Biochemist: This site on a Crp/Fnr family transcriptional regulator from Oceanirhabdus mixes greasy side chains, charged groups and exposed backbone. How does a 63-residue minibinder cover the grease while satisfying the polar groups?

The target is: MQSIKAFNGITEKSKKAILKIAKARLYERDKTLFFEKDQINKFYAILSGKVSMARYSGWGQKRIFFILGEGDLINEVVFDELPVSVMCEVFEEAVILEFNKEEFLAIMEKDFSLTLNIINSIGKKQRRLYRQLKNTVPIRMDKKLAAKLWKLSRDYGVSKGDWRLIDLKITVTYLSYMLGSSRETISRAMKVLLSEGVIKWEDKSLFVHEKSLLKYYRD

The starting binder is: MRPSDVEFTLEELLRALIAMERGDDGDGDSSSPEDSVLRRIVRILASFFKAFFGDLLRWLLRR

Predicted complex (target, then binder):
Amino acid sequence: MQSIKAFNGITEKSKKAILKIAKARLYERDKTLFFEKDQINKFYAILSGKVSMARYSGWGQKRIFFILGEGDLINEVVFDELPVSVMCEVFEEAVILEFNKEEFLAIMEKDFSLTLNIINSIGKKQRRLYRQLKNTVPIRMDKKLAAKLWKLSRDYGVSKGDWRLIDLKITVTYLSYMLGSSRETISRAMKVLLSEGVIKWEDKSLFVHEKSLLKYYRD
Amino acid sequence: MRPSDVEFTLEELLRALIAMERGDDGDGDSSSPEDSVLRRIVRILASFFKAFFGDLLRWLLRR
């Protein structure tokens, strides 16, 4: 089980302070932590399970920006005091820590290692968004899908020989949300990748051949 | 009461873990719905507590 990277290298005094202020809750799948534009004075850390960070268009189309899991933070931008800009929904049953922003800020003030870890967590998400913007260049959907599946296998995958199992309950529907396309377009792209032998389904689990998939994207 | 509607402080969860590790929690079939959720969360988080609070947790368990 991964530790929370944001808590690495902090003082024992800070750990005790976190113990006193943190609250935990079990969230069932499909529960909503918050909606876009909610005014939230908290942020969160995932100890178990997964959530999606998403936005709906005015026409009801869903776009997923991130799947976050064990060790990830949610809403660590809370200190700018703006309403949340995306919604957060439970993707897999989760145990999530909750922190009041003022109480946590008091700990950060006395432990710069903690402050730097929070800054780095925000920076990591910013870099993920830059990569997503780079991938808006017009290319074939099967290549966009290959790139996305490769990244998912790196972030949420486990090695099985030359293959990686994506340890995430993803569907064609969720991939369509991530890529901003129709289910039908994604389904056709999936069929292309399956026929190329760079991915496979086994017992409703998606496997990628990491080297072949990356080569397919680059070609 | 649904288990997902209950929140616990991290201190409550740590104390519950210590009690379960020592065998002090009495009958494991506690009737409270909140106690059932508490134990479920503690089982899920045991490795986090051991990793994050390692020395403190070992010290408390030996007393």

Structural biologist: Every structure and binding outcome here is computed rather than measured. The binder's opening loop runs along target K23 to R25, helix 1 meets target L19, and helix 2 stretches from target L26 across L47 and V95 to F7 and I18. Each round changes the template, meaning the best binder so far.

Biochemist: Do L10->W, I44->F and S47->Y tend to improve or spoil binding?

Structural biologist: They are predicted to spoil it badly. In the template, L10 nestles against target L19, A22 and L97, I44 against target V95, and S47 against target M1. The variant cannot be placed reliably. Three larger rings may overcrowd the interface.

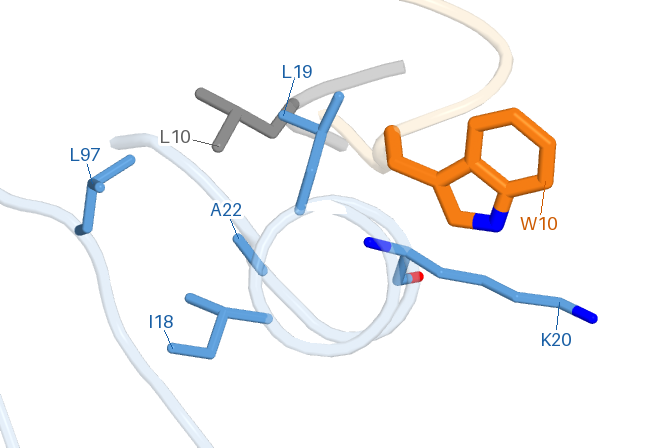
L10->W near target L19, A22 and L97, with the old side chain gray, the new orange and target residues blue. Only one of the repeated predictions is pictured each time, with dashes for its possible hydrogen bonds; a bond that most other predictions lack is treated as absent in the text.

Biochemist: Are R2->T, S4->N and F52->I bad news for binding?

Structural biologist: Yes, predicted binding is worse, and the pose is uncertain. Binder R2 and S4 make little contact, whereas F52 lies among target F7, I10, K15 and I18. Isoleucine may fill that space poorly, though its effect isn't isolated.

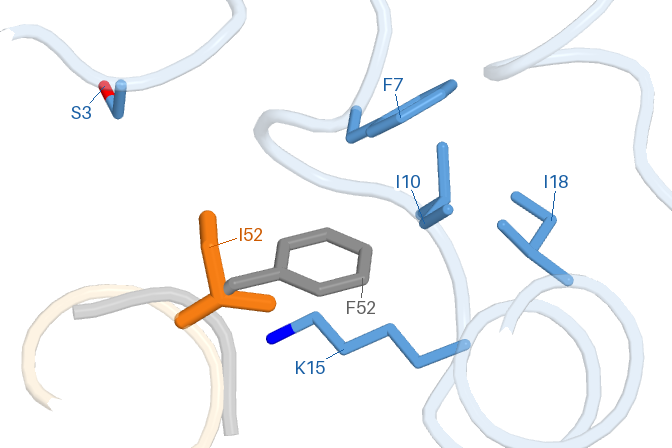
F52->I beside target F7, I10, K15 and I18.

Biochemist: Were the binder to carry V6->K and L45->I, how would it fare?

Structural biologist: Better, by prediction, so this becomes the template. Position 6 still only grazes the target, and I45 covers target L47 and V95 as leucine does. Binder E7 loses its salt bridge to target K23. Isoleucine's branching may fit better, but the contacts don't explain the gain.

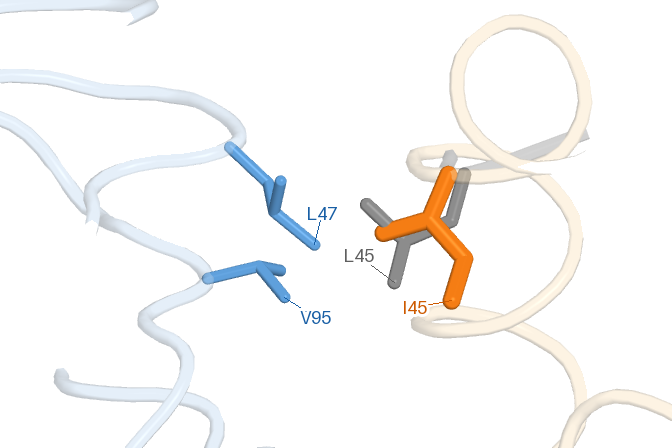
L45->I beside target L47 and V95.

Biochemist: Do K6->V, T9->S and I45->L weaken or strengthen the grip?

Structural biologist: They weaken the modelled grip. Position 9 skims target A22 and K23 either way, and the other changes undo the previous round. Binder L45 now meets target L47 but misses V95, while binder E7 regains its bridge to target K23. That supports keeping K6 and I45, without separating them.

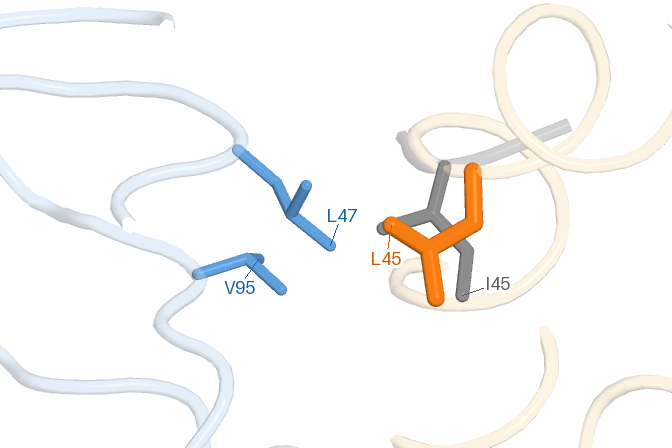
I45->L beside target L47 and V95.

Biochemist: With S4->T, F49->L and A51->R, does it bind more tightly?

Structural biologist: Yes, predicted binding tightens, and all three join the template. Where S4 only brushes target R25, T4 makes a backbone hydrogen bond to it and touches target E28. R51 reaches target M1, which alanine doesn't, and L49 gives up a faint contact with target L19. Binder R2 also gains a salt bridge to target E28, so both ends of the interface may contribute.

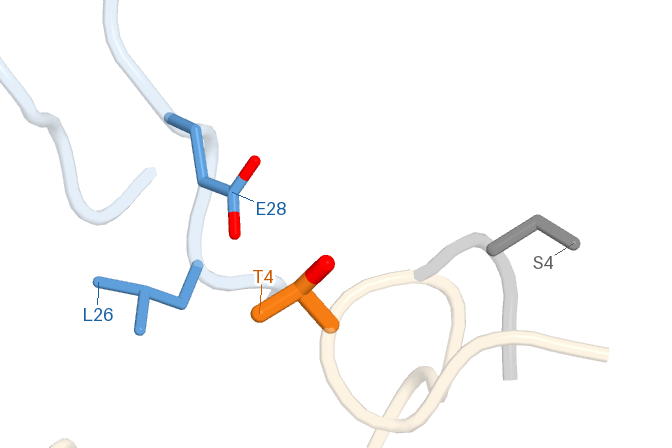
S4->T near target L26 and E28, with the old binder laid onto the new pose.

Biochemist: Would K6->D, F8->V and D55->R improve binding or spoil it?

Structural biologist: Spoil it severely, the prediction says, leaving no dependable pose. Binder D55 sits near target E12, so arginine looks reasonable, and K6 hardly touches the target. F8 hydrogen-bonds to target A24 backbone to backbone, which valine could also do. These contacts leave the loss unexplained.

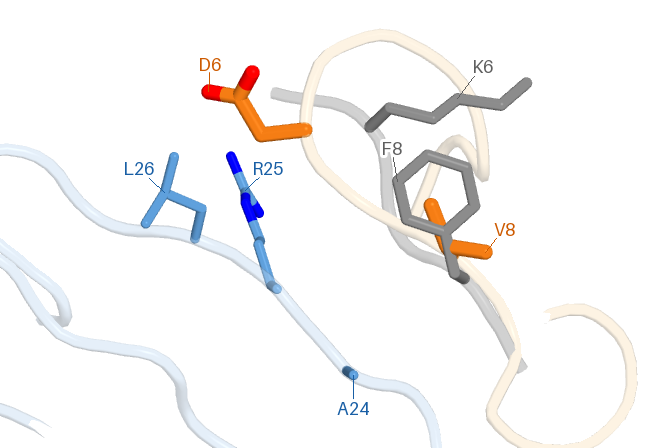
F8->V and K6->D near target A24, R25 and L26.

Biochemist: Is it bad news to combine D5->P, L14->Y and F53->A?

Structural biologist: Yes, expected binding drops. P5 trades a salt bridge with target R25 for a backbone hydrogen bond and packing. Y14 loses leucine's contact with target L19, and A53 loses the ring's contacts with target K15 and L19. Uncovering that hydrophobic patch may outweigh the salt bridges binder E7 gains.

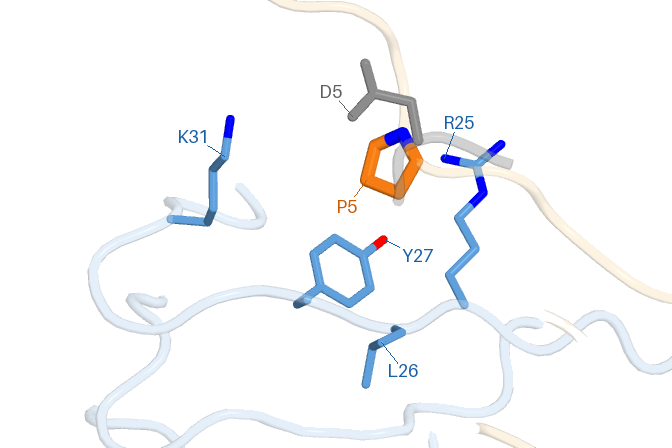
D5->P near target R25, Y27 and K31.

Biochemist: How would a binder carrying T9->P, S36->V and L56->Q fare against the template?

Structural biologist: It is predicted to fare better and becomes the new template. Q56 rests against target K16, whereas leucine only grazes target L19. P9 stays at the fringe, and position 36 still has no steady partner. Glutamine may suit this polar rim, and proline may stiffen the loop, but neither can take sole credit.

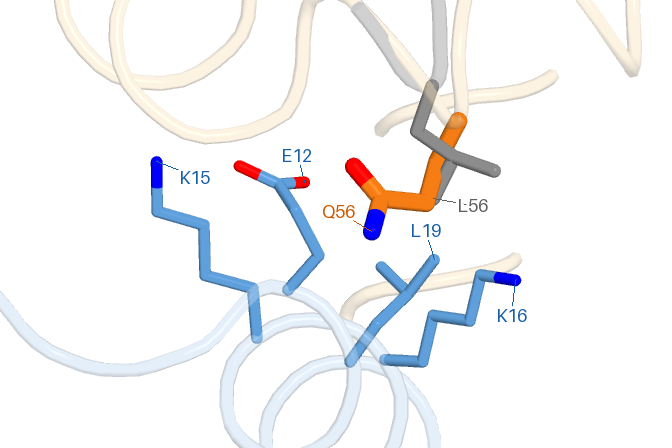
L56->Q near target E12, K15, K16 and L19.

Biochemist: Is the grip weaker or stronger with F8->W and W59->E?

Structural biologist: Neither, the computed grip is essentially unchanged, so the template stays. W8 keeps the backbone hydrogen bond to target A24, and position 59 has no steady contact before or after.

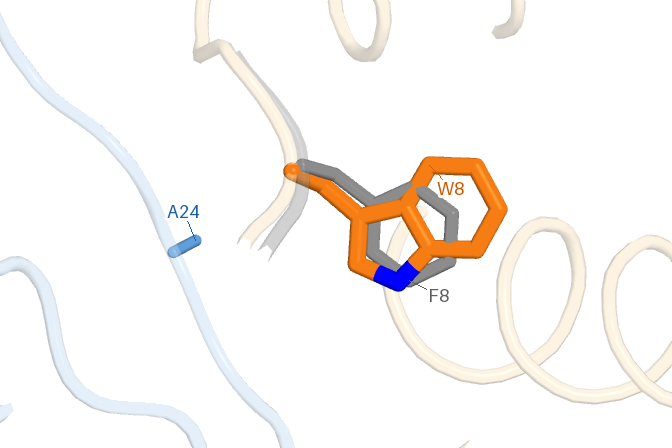
F8->W beside target A24.

Biochemist: Does the variant with F8->W, S47->P and F52->H bind more tightly?

Structural biologist: No, predicted binding is about the same. W8 again keeps its backbone bond. H52 retains target F7 and loses target I10, K15 and I18, but hydrogen-bonds to the backbone of target I4. P47 meets target M1, where serine only brushes target Q2. The new contacts may offset the lost packing.

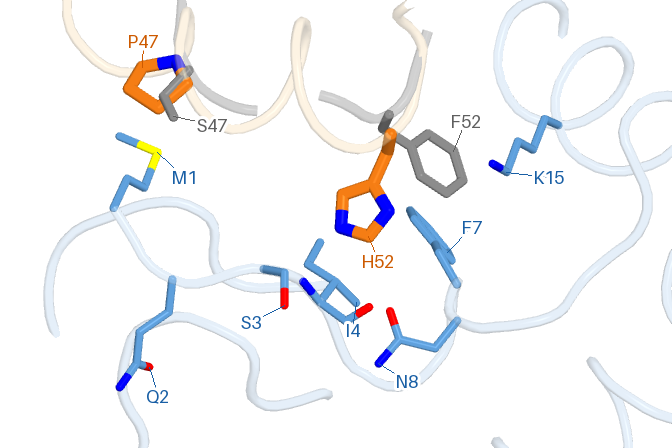
F52->H and S47->P near target M1, I4, F7 and K15.

Biochemist: Do I45->W and S47->Y tend to improve or spoil things?

Structural biologist: They greatly spoil predicted binding, and no clear pose emerges. The template's I45 already sits against target L47 and V95, probably leaving little room for tryptophan. However, Y47 also features in the first round's large loss, so either could be responsible.

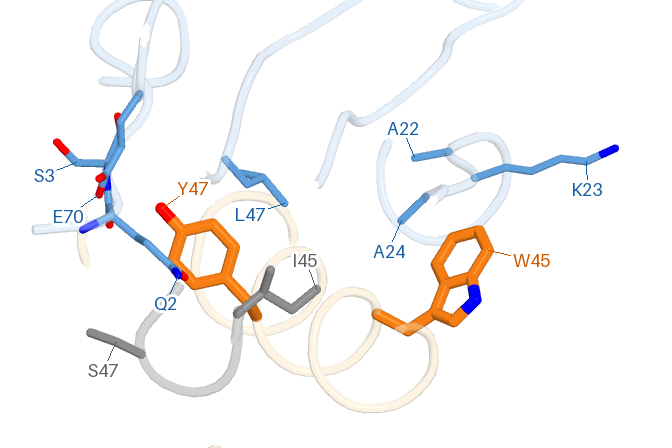
I45->W and S47->Y near target Q2, A24 and L47, with the variant laid onto the earlier pose.

Biochemist: Are R2->K, F8->W and L57->A bad news?

Structural biologist: No, neither good nor bad in the prediction. K2 loses arginine's salt bridge to target E28, but also its proximity to the like charge of target K31, and these may cancel. W8 holds its backbone bond, and position 57 stays out of contact.

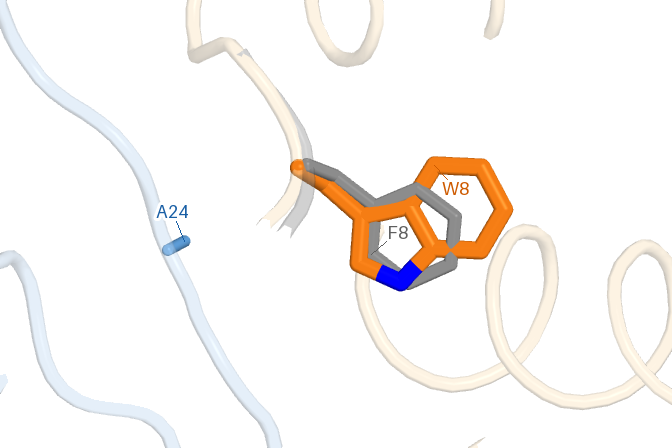
F8->W next to target A24.

Biochemist: Were it to carry E7->P and L14->F, how would it compare?

Structural biologist: Far worse, as modelled. F14 still touches target L19, and P7 still lies against target K23, R25 and E98, but glutamate's salt bridge to target K42 disappears. Binder D5 also loses its bridges to target R25 and K31. I infer that the loop's charge pairing matters, though the larger ring could contribute.

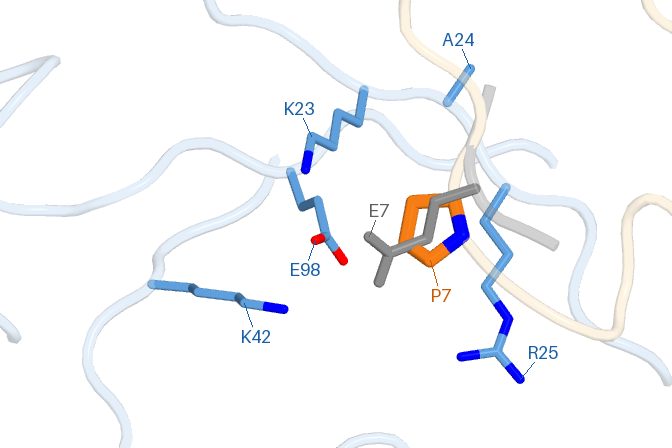
E7->P among target K23, R25, K42 and E98.

Biochemist: Do D5->Q, F8->V and A46->P weaken or strengthen its hold?

Structural biologist: They sharply weaken the predicted hold, with no trustworthy pose. Glutamine removes the charge pairing with target R25 and K31. A46 scarcely touches target Q2, but proline there could distort helix 2. Valine at position 8 also accompanies a large loss for a second time.

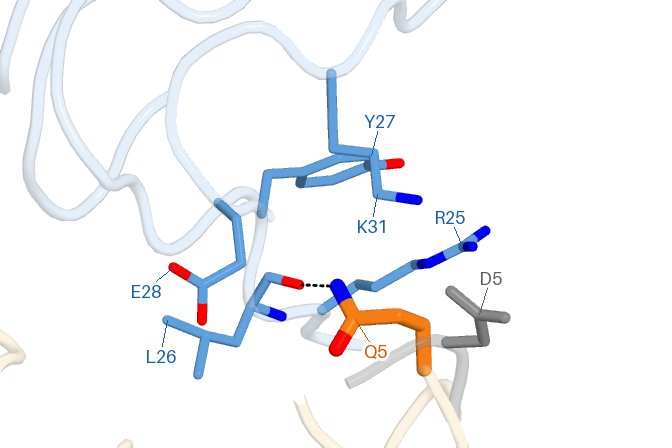
D5->Q near target R25, E28 and K31.

Biochemist: Is binding tighter with E11->L, F48->L and F52->M?

Structural biologist: No, it is expected to be much weaker, and the placement is unresolved. In the template, E11 leans on target L19, F52 on the patch around target F7, and F48 spans target Q2, I4, L47 and L97. Removing both rings may leave this hydrophobic surface poorly filled.

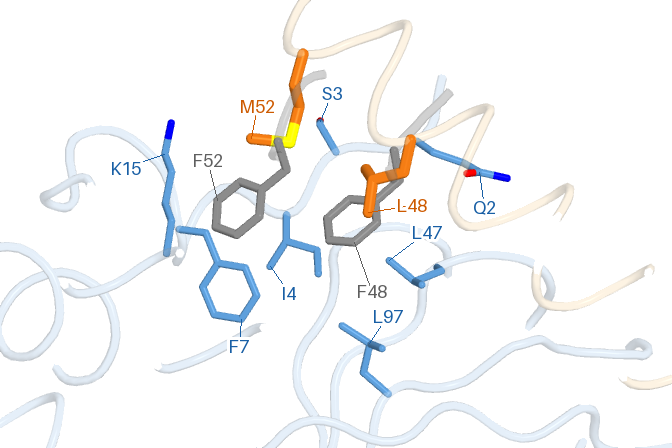
F48->L and F52->M near target I4, F7, L47 and L97, with the variant laid onto the earlier pose.

Biochemist: Would R2->E with F48->L improve or spoil binding?

Structural biologist: They spoil computed binding heavily, again without a reliable pose. E2 could repel target E28, arginine's partner. Still, merely losing that bridge is tolerated in the R2->K round, and L48 recurs in two large losses, so I suspect the missing ring.

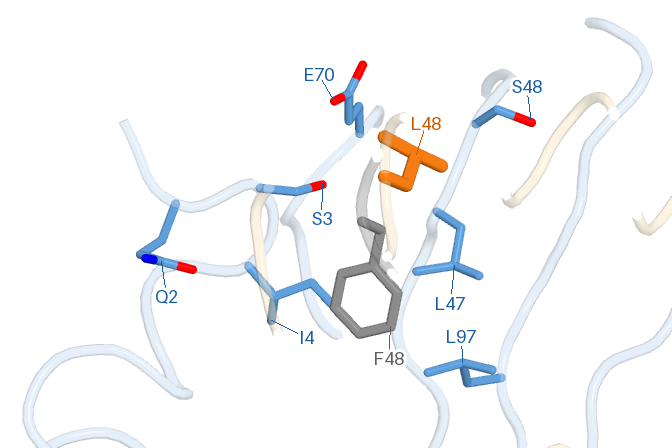
F48->L near target Q2, I4, L47 and L97.

Biochemist: Do E11->D and F53->M spell bad news?

Structural biologist: Yes, predicted binding falls. The shorter D11 no longer reaches target L19, while M53 keeps that contact but loses target K15. Binder L14 also parts from target L19, again suggesting that covering this leucine matters.

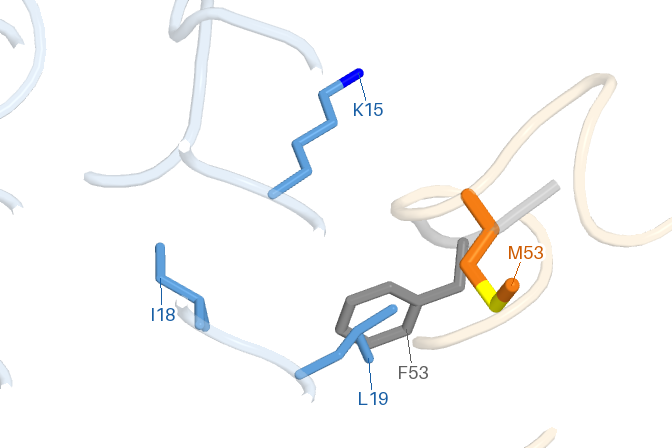
F53->M near target K15, I18 and L19.

Biochemist: How would it fare with R51->F, F52->M and Q56->M?

Structural biologist: On par with the template, by prediction. M52 keeps target F7, K15 and I18, losing only target I10. Position 51 shifts from target M1 to S3, and position 56 from target K16 to L19. Flexible methionine seems an adequate substitute at 52, which adds to the suspicion on F48->L in the earlier combination.

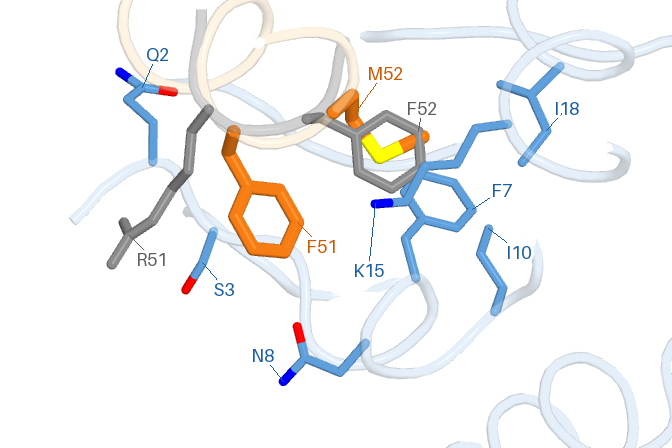
F52->M and R51->F near target S3, F7, K15 and I18.

Biochemist: Which design is best overall?

Structural biologist: The template from the eighth round, carrying S4->T, V6->K, T9->P, S36->V, L45->I, F49->L, A51->R and L56->Q. It is predicted to bind far better than the start, with a confidently modelled interface.

Its sequence is: MRPTDKEFPLEELLRALIAMERGDDGDGDSSSPEDVVLRRIVRIIASFLKRFFGDQLRWLLRR

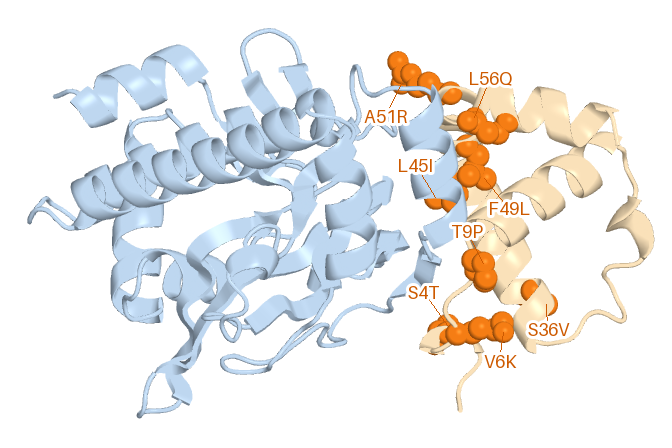
The final complex, with the target pale blue, the binder pale orange and side chains that differ from the start as orange spheres.

Biochemist: So what does this target want from a binder?

Structural biologist: The predictions favor a closely fitted hydrophobic center: aliphatic residues at binder positions 10, 44 and 45, and phenylalanine at 48 against target I4, L47 and L97. They favor keeping target L19 covered by binder E11, L14 and F53. Binder position 52 is more accommodating, with histidine and methionine appearing in ties, although isoleucine appears in a loss.

Around that center, they favor acidic binder residues at 5 and 7 facing target R25, K31 and K42, backbone hydrogen bonds to target A22 and A24, and an aromatic residue at binder position 8. Polar T4, R51 and Q56 on the binder appear to suit the rim.

They disfavor combinations that put bulky rings at binder positions 10, 44, 45 or 47, shrink its F8, F48 or F53, or remove the loop's acids. Since every round combines changes, each single-position preference remains an inference.